# Minibinder substitutions against epoxyqueuosine reductase QueH

The target was epoxyqueuosine reductase QueH from a Clostridiales bacterium.

Target sequence: MKKKLLLHSCCAPCTSGVLWQLNDYDITLLFYNPNIDTLQEYNKRLDALKDYISKVNLENNTNISIVAIPYTHDEFSTKIKGMEDEKEGGNRCKICFSLRLDYAGKYAKDNGFDIFATTLTVSPHKNFEIINTIGLSVGKKYDIEYLESNFKKNNGYLLSIQNSKKYGIYRQNYCGCNPNL

Starting binder: QKEPLSIEELEELLKILQAFEEWPGSGPEFRNEMRYYNENYAFNIPPSWSIAETIEEVRRRLRAAQ

The two are predicted to dock like this:
Amino acid sequence: MKKKLLLHSCCAPCTSGVLWQLNDYDITLLFYNPNIDTLQEYNKRLDALKDYISKVNLENNTNISIVAIPYTHDEFSTKIKGMEDEKEGGNRCKICFSLRLDYAGKYAKDNGFDIFATTLTVSPHKNFEIINTIGLSVGKKYDIEYLESNFKKNNGYLLSIQNSKKYGIYRQNYCGCNPNL
Amino acid sequence: QKEPLSIEELEELLKILQAFEEWPGSGPEFRNEMRYYNENYAFNIPPSWSIAETIEEVRRRLRAAQ
């Protein structure tokens, strides 16, 4: 019997790079990304994810579902106050990862999932060691297993590019957080 | 202080660049990736270079490292 996996999805391209690695799980996607600075970009990324998953379900006769959390940005904006000029990869990004992973771990525990993971480790720019450290800590906090990963090393980023071409997936050119604009 | 990309890193980058070349909408992301490598490694690819020119240089560096 497959374990129930909650997979935090940062975007459709990243998700497309990792799904094939998770065939042994019963997957539910969680879309919770309060770092995204506008509702328009939030909806654009969510719609791209919905479109991609619809195509995957049709092609593979599967029923992968998406839990989409209503857009909110206020908690993130408040917590990063004073950090707007920090470079990517600094303390602002650690807060960003913590908010998203904490929500995912709690949601997974509260909703009967066996394990949670994130697509954040697909990006070559993100420090997968920091992300996994936060994920393991969240797993201990809520007593839920975190799937430690470096999806980039398993060709996840390359696959995300290839699948974006194949399925016409919107690929964003920034993380979604632009506190100075 | 910046290090060059390892053989394994260059091999991975070559595959990524080839995937960008195969996808016409990849231009902005290609530029972002090149900026990242120029900022974090001794990579030193001019910002004006095309994907094809960058592929050729990465192949040259792989041959030189072998």
């Amino acid at each position: 019997m497959k374990k129930k996996l909650l997979l935090h999805s940062c975007c459709a391209p990243c998700t497309s790079g990792v799904l094939w690695q998770l065939n042994d799980y019963d997957i539910t996607l969680l879309f919770y990304n309060p770092n995204i600075d506008t509702l328009q970009e939030y909806n654009k990324r969510l719609d791209a994810l919905k479109d991609y998953i619809s195509k995957v379900n049709l092609e593979n006769n599967t029923n992968i579902s998406i839990v989409a959390i209503p857009y909110t940005h206020d908690e993130f904006s408040t917590k990063i106050k004073g950090m707007e000029d920090e470079k990517e990869g600094g303390n602002r990004c650690k807060i960003c990862f913590s908010l998203r992973l904490d929500y995912a771990g709690k949601y997974a525990k509260d909703n009967g999932f066996d394990i949670f993971a994130t697509t954040l480790t697909v990006s070559p720019h993100k420090n997968f060691e920091i992300i996994n450290t936060i994920g393991l800590s969240v797993g201990k906090k809520y007593d839920i297993e975190y799937l430690e990963s470096n999806f980039k090393k398993n060709n996840g980023y390359l696959l995300s590019i290839q699948n974006s071409k194949k399925y016409g997936i919107y690929r964003q050119n920034y993380c979604g957080c632009n506190p100075n604009l | 202080q910046k290090e060059p990309l390892s053989i394994e890193e260059l091999e991975e980058l070559l595959k990524i660049l080839q995937a960008f070349e195969e996808w016409p909408g990849s231009g902005p992301e290609f530029r972002n990736e090149m900026r990242y490598y120029n900022e974090n490694y001794a990579f030193n690819i001019p910002p004006s270079w095309s994907i094809a020119e960058t592929i050729e240089e990465v192949r040259r560096r792989l041959r030189a490292a072998q």

Every structure and binding effect described here was computed, not measured.

## Helix 1 near target Y157

E to W at position 12 likely made the binder tighter than the starting design. The glutamate had only grazed target K152, whereas tryptophan lay against target P124 and Y157, whose rings probably suited its broad face. Binder I16 also reached target L158 and I161. W12 was carried forward.

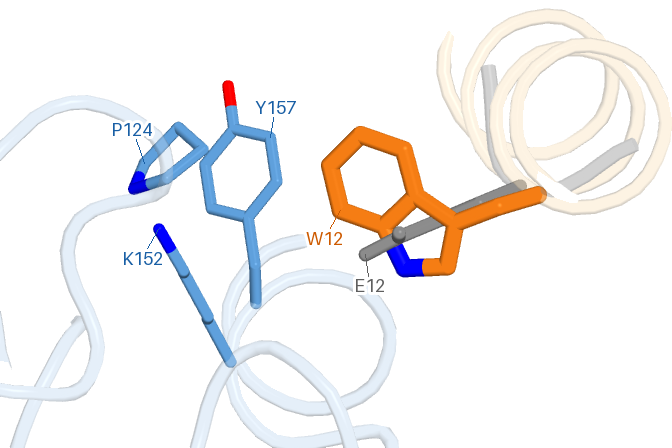
E to W at position 12 with target P124, K152 and Y157; close-ups show old side chains gray, new ones orange and target residues blue. Only one of the repeated predictions is pictured each time, with dashes for its possible hydrogen bonds; the text follows the consensus of the predictions, so the two can differ.

## The binder's loop and helix 2

With W to D at position 23 and E to I at 33, predicted engagement waned. Loop residue W23 had rested against target K165 and R171, and E33 had hydrogen-bonded to target H125. The mutant could not be placed reliably, leaving the cause open.

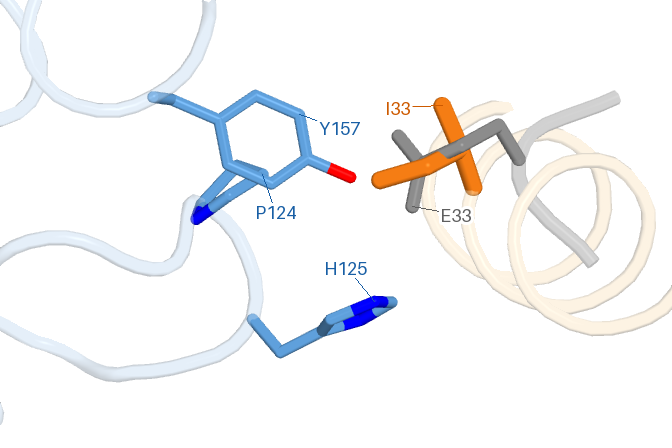
E to I at position 33, with target P124, H125 and Y157.

The binder bearing W to E at position 23 and Y to S at 36 was predicted to engage far less tightly than the best design so far. Its pose was uncertain, but losing the nonpolar surface that had met target K165, R171 and H125 may have mattered.

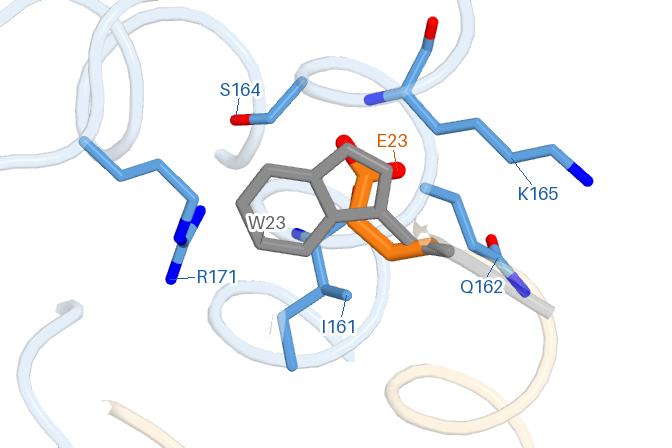
W to E at position 23, laid onto the earlier design's pose, with target I161, Q162, S164, K165 and R171.

I'd call E to R at position 22 with Y to W at 36 a predicted loser for binding. E22 had made a backbone hydrogen bond to target K165, and Y36 had met target H125. No dependable pose emerged; arginine may have repelled the lysine, or tryptophan may have been too bulky.

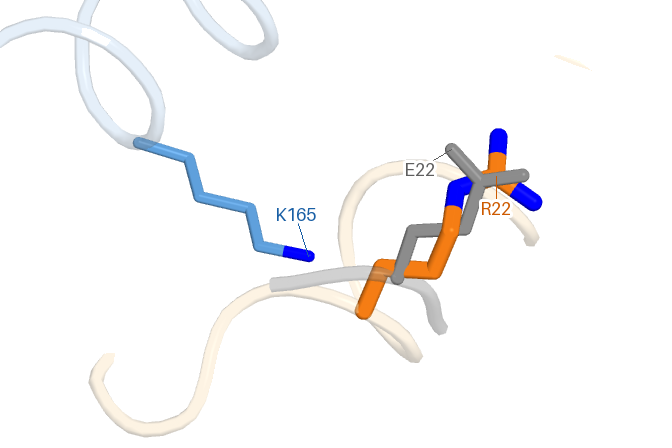
E to R at position 22, with target K165.

The computed change for E to D at position 33 and Y to K at 36 was negligible. Aspartate kept the hydrogen bond to target H125 and added one to Y157. Lysine still lay against H125 and formed a salt bridge with target E88. These additions brought no net gain, and neither substitution was kept.

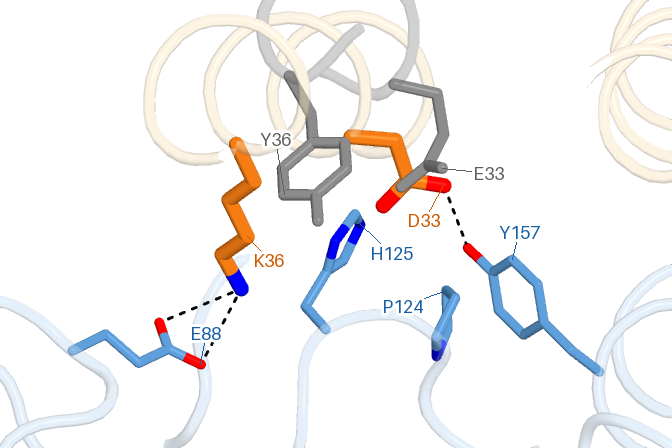
E to D at position 33 and Y to K at 36, with target E88, P124, H125 and Y157.

E to N at position 29 with E to W at 33 likely made the binder far looser. E29 had hydrogen-bonded to target Y157 and formed a salt bridge with R171, which neutral asparagine could not replace. Tryptophan might also have crowded target H125, but the pose was too uncertain to tell.

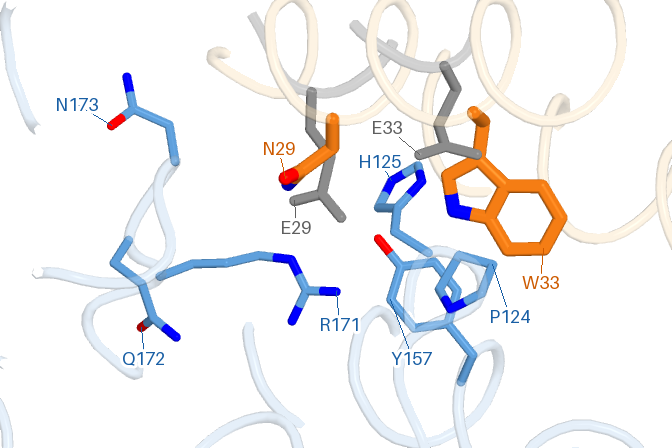
E to N at position 29 and E to W at 33, with target P124, H125, Y157, R171, Q172 and N173.

With N to R at position 32 and E to L at 33, predicted engagement intensified. N32 had only brushed target N173; the longer arginine formed a salt bridge with target E88 and lay along H125, N173 and Y174. Leucine traded the hydrogen bond to H125 for nonpolar contact with target P124. Either could have helped, and both were carried forward.

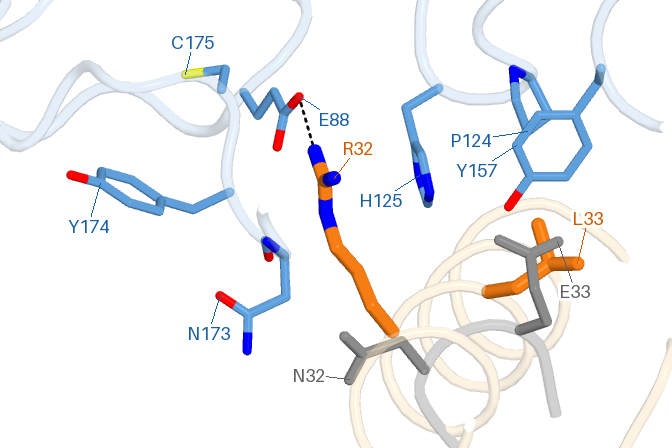
N to R at position 32 and E to L at 33, with target E88, P124, H125, Y157, N173, Y174 and C175.

## Helix 1 along the target helix

The binder bearing W to M at position 12 and I to M at 16 was predicted to engage far less tightly. W12 had covered target P124, K152 and Y157, and I16 had met Y157, L158 and I161. With no reliable pose, I could only infer that flexible methionines replaced those shapes poorly.

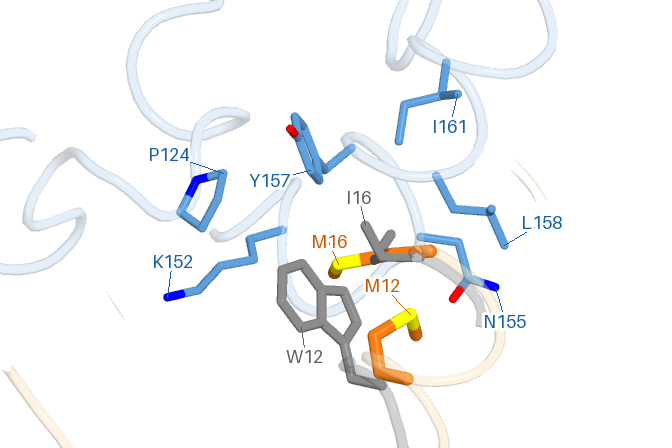
W to M at position 12 and I to M at 16, with target P124, K152, N155, Y157, L158 and I161.

I'd call K to I at position 15 with F to E at 20 a heavy predicted loser. K15 had only skimmed target L158, but F20 had sat against target Y157 and I161. Placing a charge on that nonpolar patch seemed the likelier problem, though the mutant's placement was unresolved.

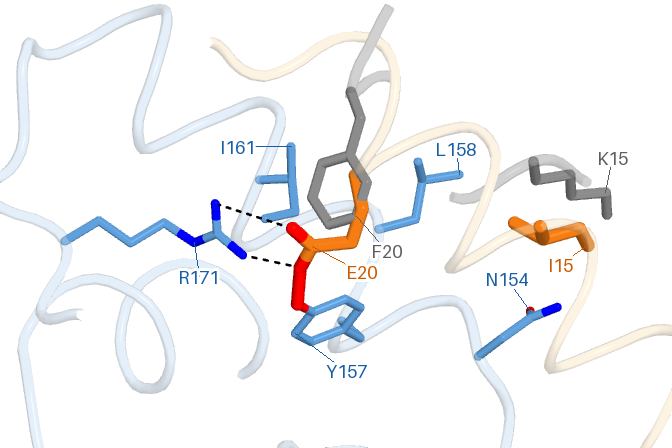
K to I at position 15 and F to E at 20, with target N154, Y157, L158, I161 and R171.

## The loop and the contact with target H125

The computed change for W to L at position 23 and Y to F at 36 was a large increase in binding. W23 had leaned on target R171; leucine instead met target I161 and K165, perhaps fitting that helix more snugly. Phenylalanine stayed against target H125, without tyrosine's hydrogen bond to the P124 backbone. Binder E22 also gained a salt bridge with K165. Both substitutions were kept, their separate effects unknown.

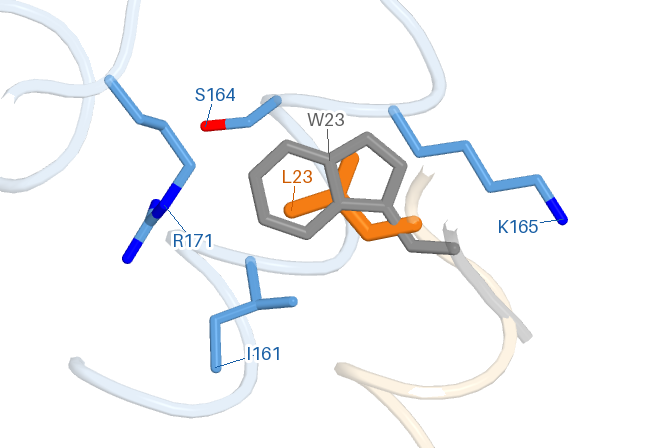
W to L at position 23, with target I161, S164, K165 and R171.

F to H at position 36 likely left the binder neither tighter nor looser. Histidine kept the contact with target H125 and restored a hydrogen bond to the target P124 backbone. That bond apparently added little, and F36 stayed.

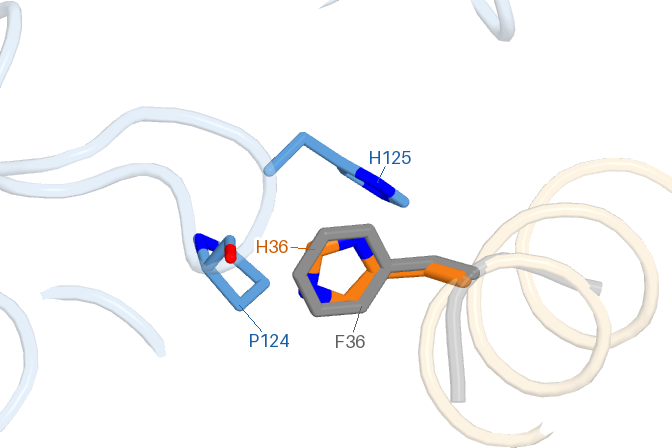
F to H at position 36, with target P124 and H125.

## Contacts with target I161, N173 and their neighbours

With A to L at position 19, predicted engagement waned sharply. Alanine had touched target I161, and leucine also reached L158 and Q162. However, binder F20 lost target Y157, L23 lost I161, and E22 lost its backbone bond to K165, while binder R32 approached the like-charged target K126. The larger side chain probably wedged the interface out of position.

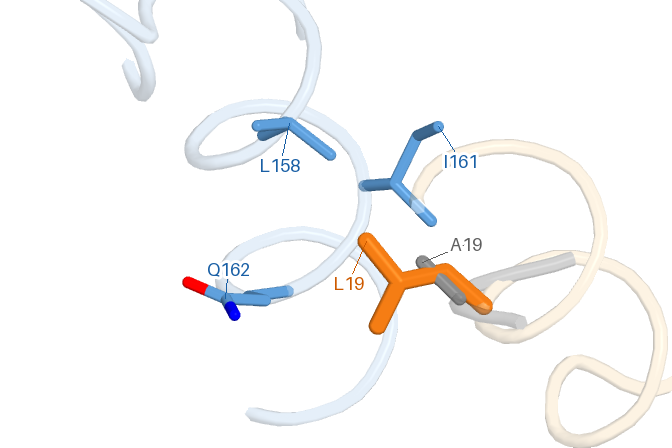
A to L at position 19, with target L158, I161 and Q162.

The binder bearing P to D at position 28 was predicted to engage about as tightly as the best design so far. Proline had rested against target N173, which aspartate only grazed, and binder R32 lost target Y174. These contacts seemed dispensable, but P28 stayed.

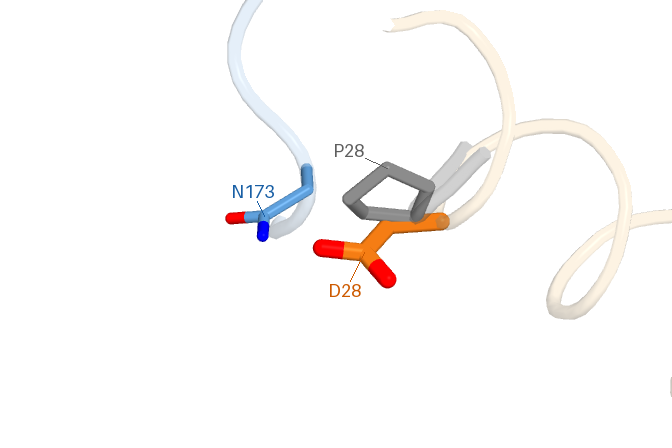
P to D at position 28, with target N173.

I'd call F to M at position 20 with L to I at 33 a substantial predicted loser. Methionine still met target Y157 and I161, and isoleucine added H125 and Y157 to leucine's contact with target P124. Binder E22 lost its backbone bond to target K165, and R32 lost N173. The contacts did not readily explain so large a drop.

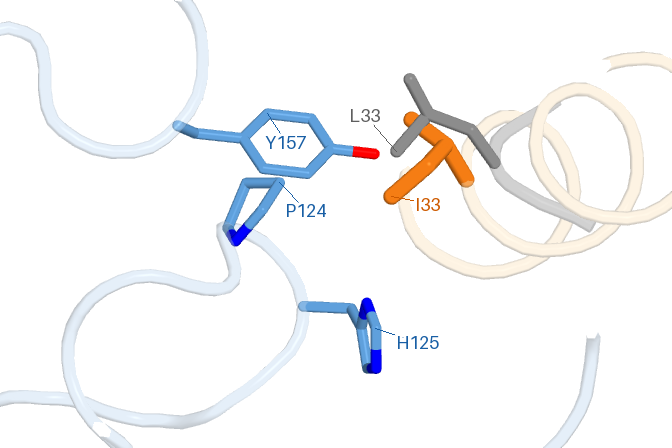
L to I at position 33, with target P124, H125 and Y157.

The computed change for I to L at position 16 and F to L at 20 was a decrease in binding. Position 16 lost target I161 and position 20 lost target Y157. Binder W12 also left P124, L23 left I161, and E22 lost its backbone bond to K165. Shape apparently mattered as well as hydrophobicity.

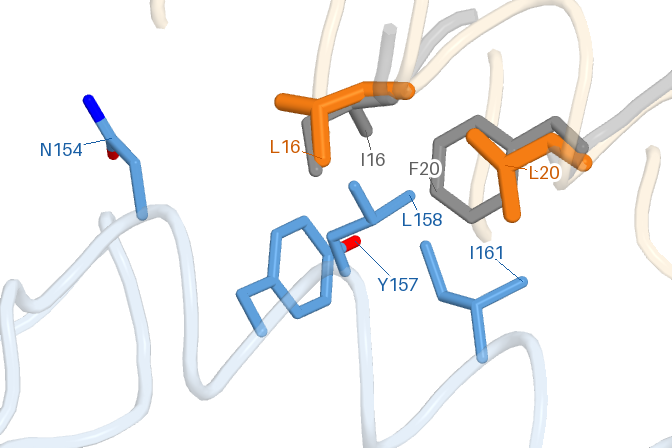
I to L at position 16 and F to L at 20, with target N154, Y157, L158 and I161.

E to H at position 9 with F to T at 20 likely made the binder looser. E9 had no lasting target contact, and histidine only skimmed target K152. Threonine lost target Y157 and scarcely reached I161, probably leaving that patch underfilled. Binder E22 again lost its backbone bond to K165.

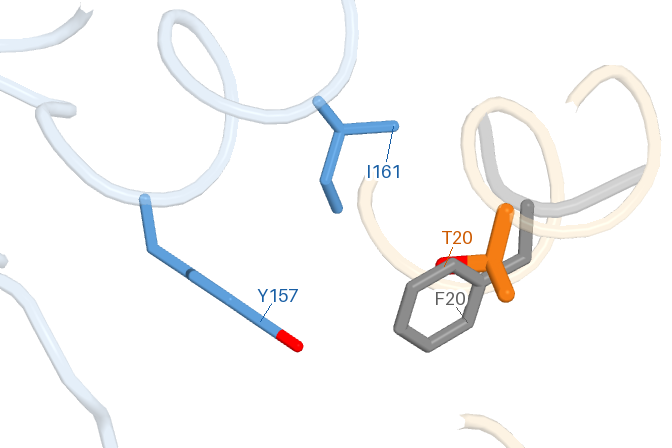
F to T at position 20, with target Y157 and I161.

## The interface as a whole

The overall best design carried W12, L23, R32, L33 and F36. It had a confidently modelled interface and was predicted to bind far better than the start.

Final binder: QKEPLSIEELEWLLKILQAFEELPGSGPEFRRLMRFYNENYAFNIPPSWSIAETIEEVRRRLRAAQ

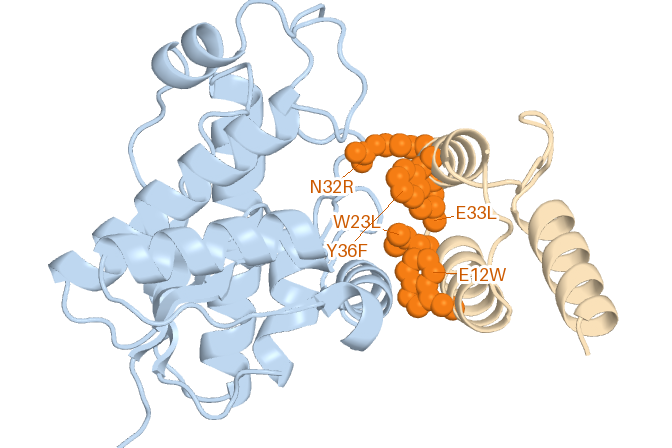
The final complex, with the target pale blue, the binder pale orange and side chains that differ from the start as orange spheres.

The predictions favored well-fitted nonpolar side chains over target P124, Y157, L158 and I161: on the binder, tryptophan at 12, isoleucine at 16, a small alanine at 19, phenylalanine at 20 and leucines at 23 and 33. Around these, they favored complementary charges, with binder E22 facing target K165, E29 facing R171 and R32 facing E88. Position 36 accepted phenylalanine or histidine against target H125, and 28 tolerated aspartate. Only the effects at 12, 19, 28 and 36 were seen in single substitutions; the rest were inferred from pairs.

The predictions argued against bulk at 19 and, less directly, against replacing F20, putting acids at 23 or removing the charge at 29. Extra contacts alone did not ensure a predicted gain, particularly when neighbouring residues lost theirs.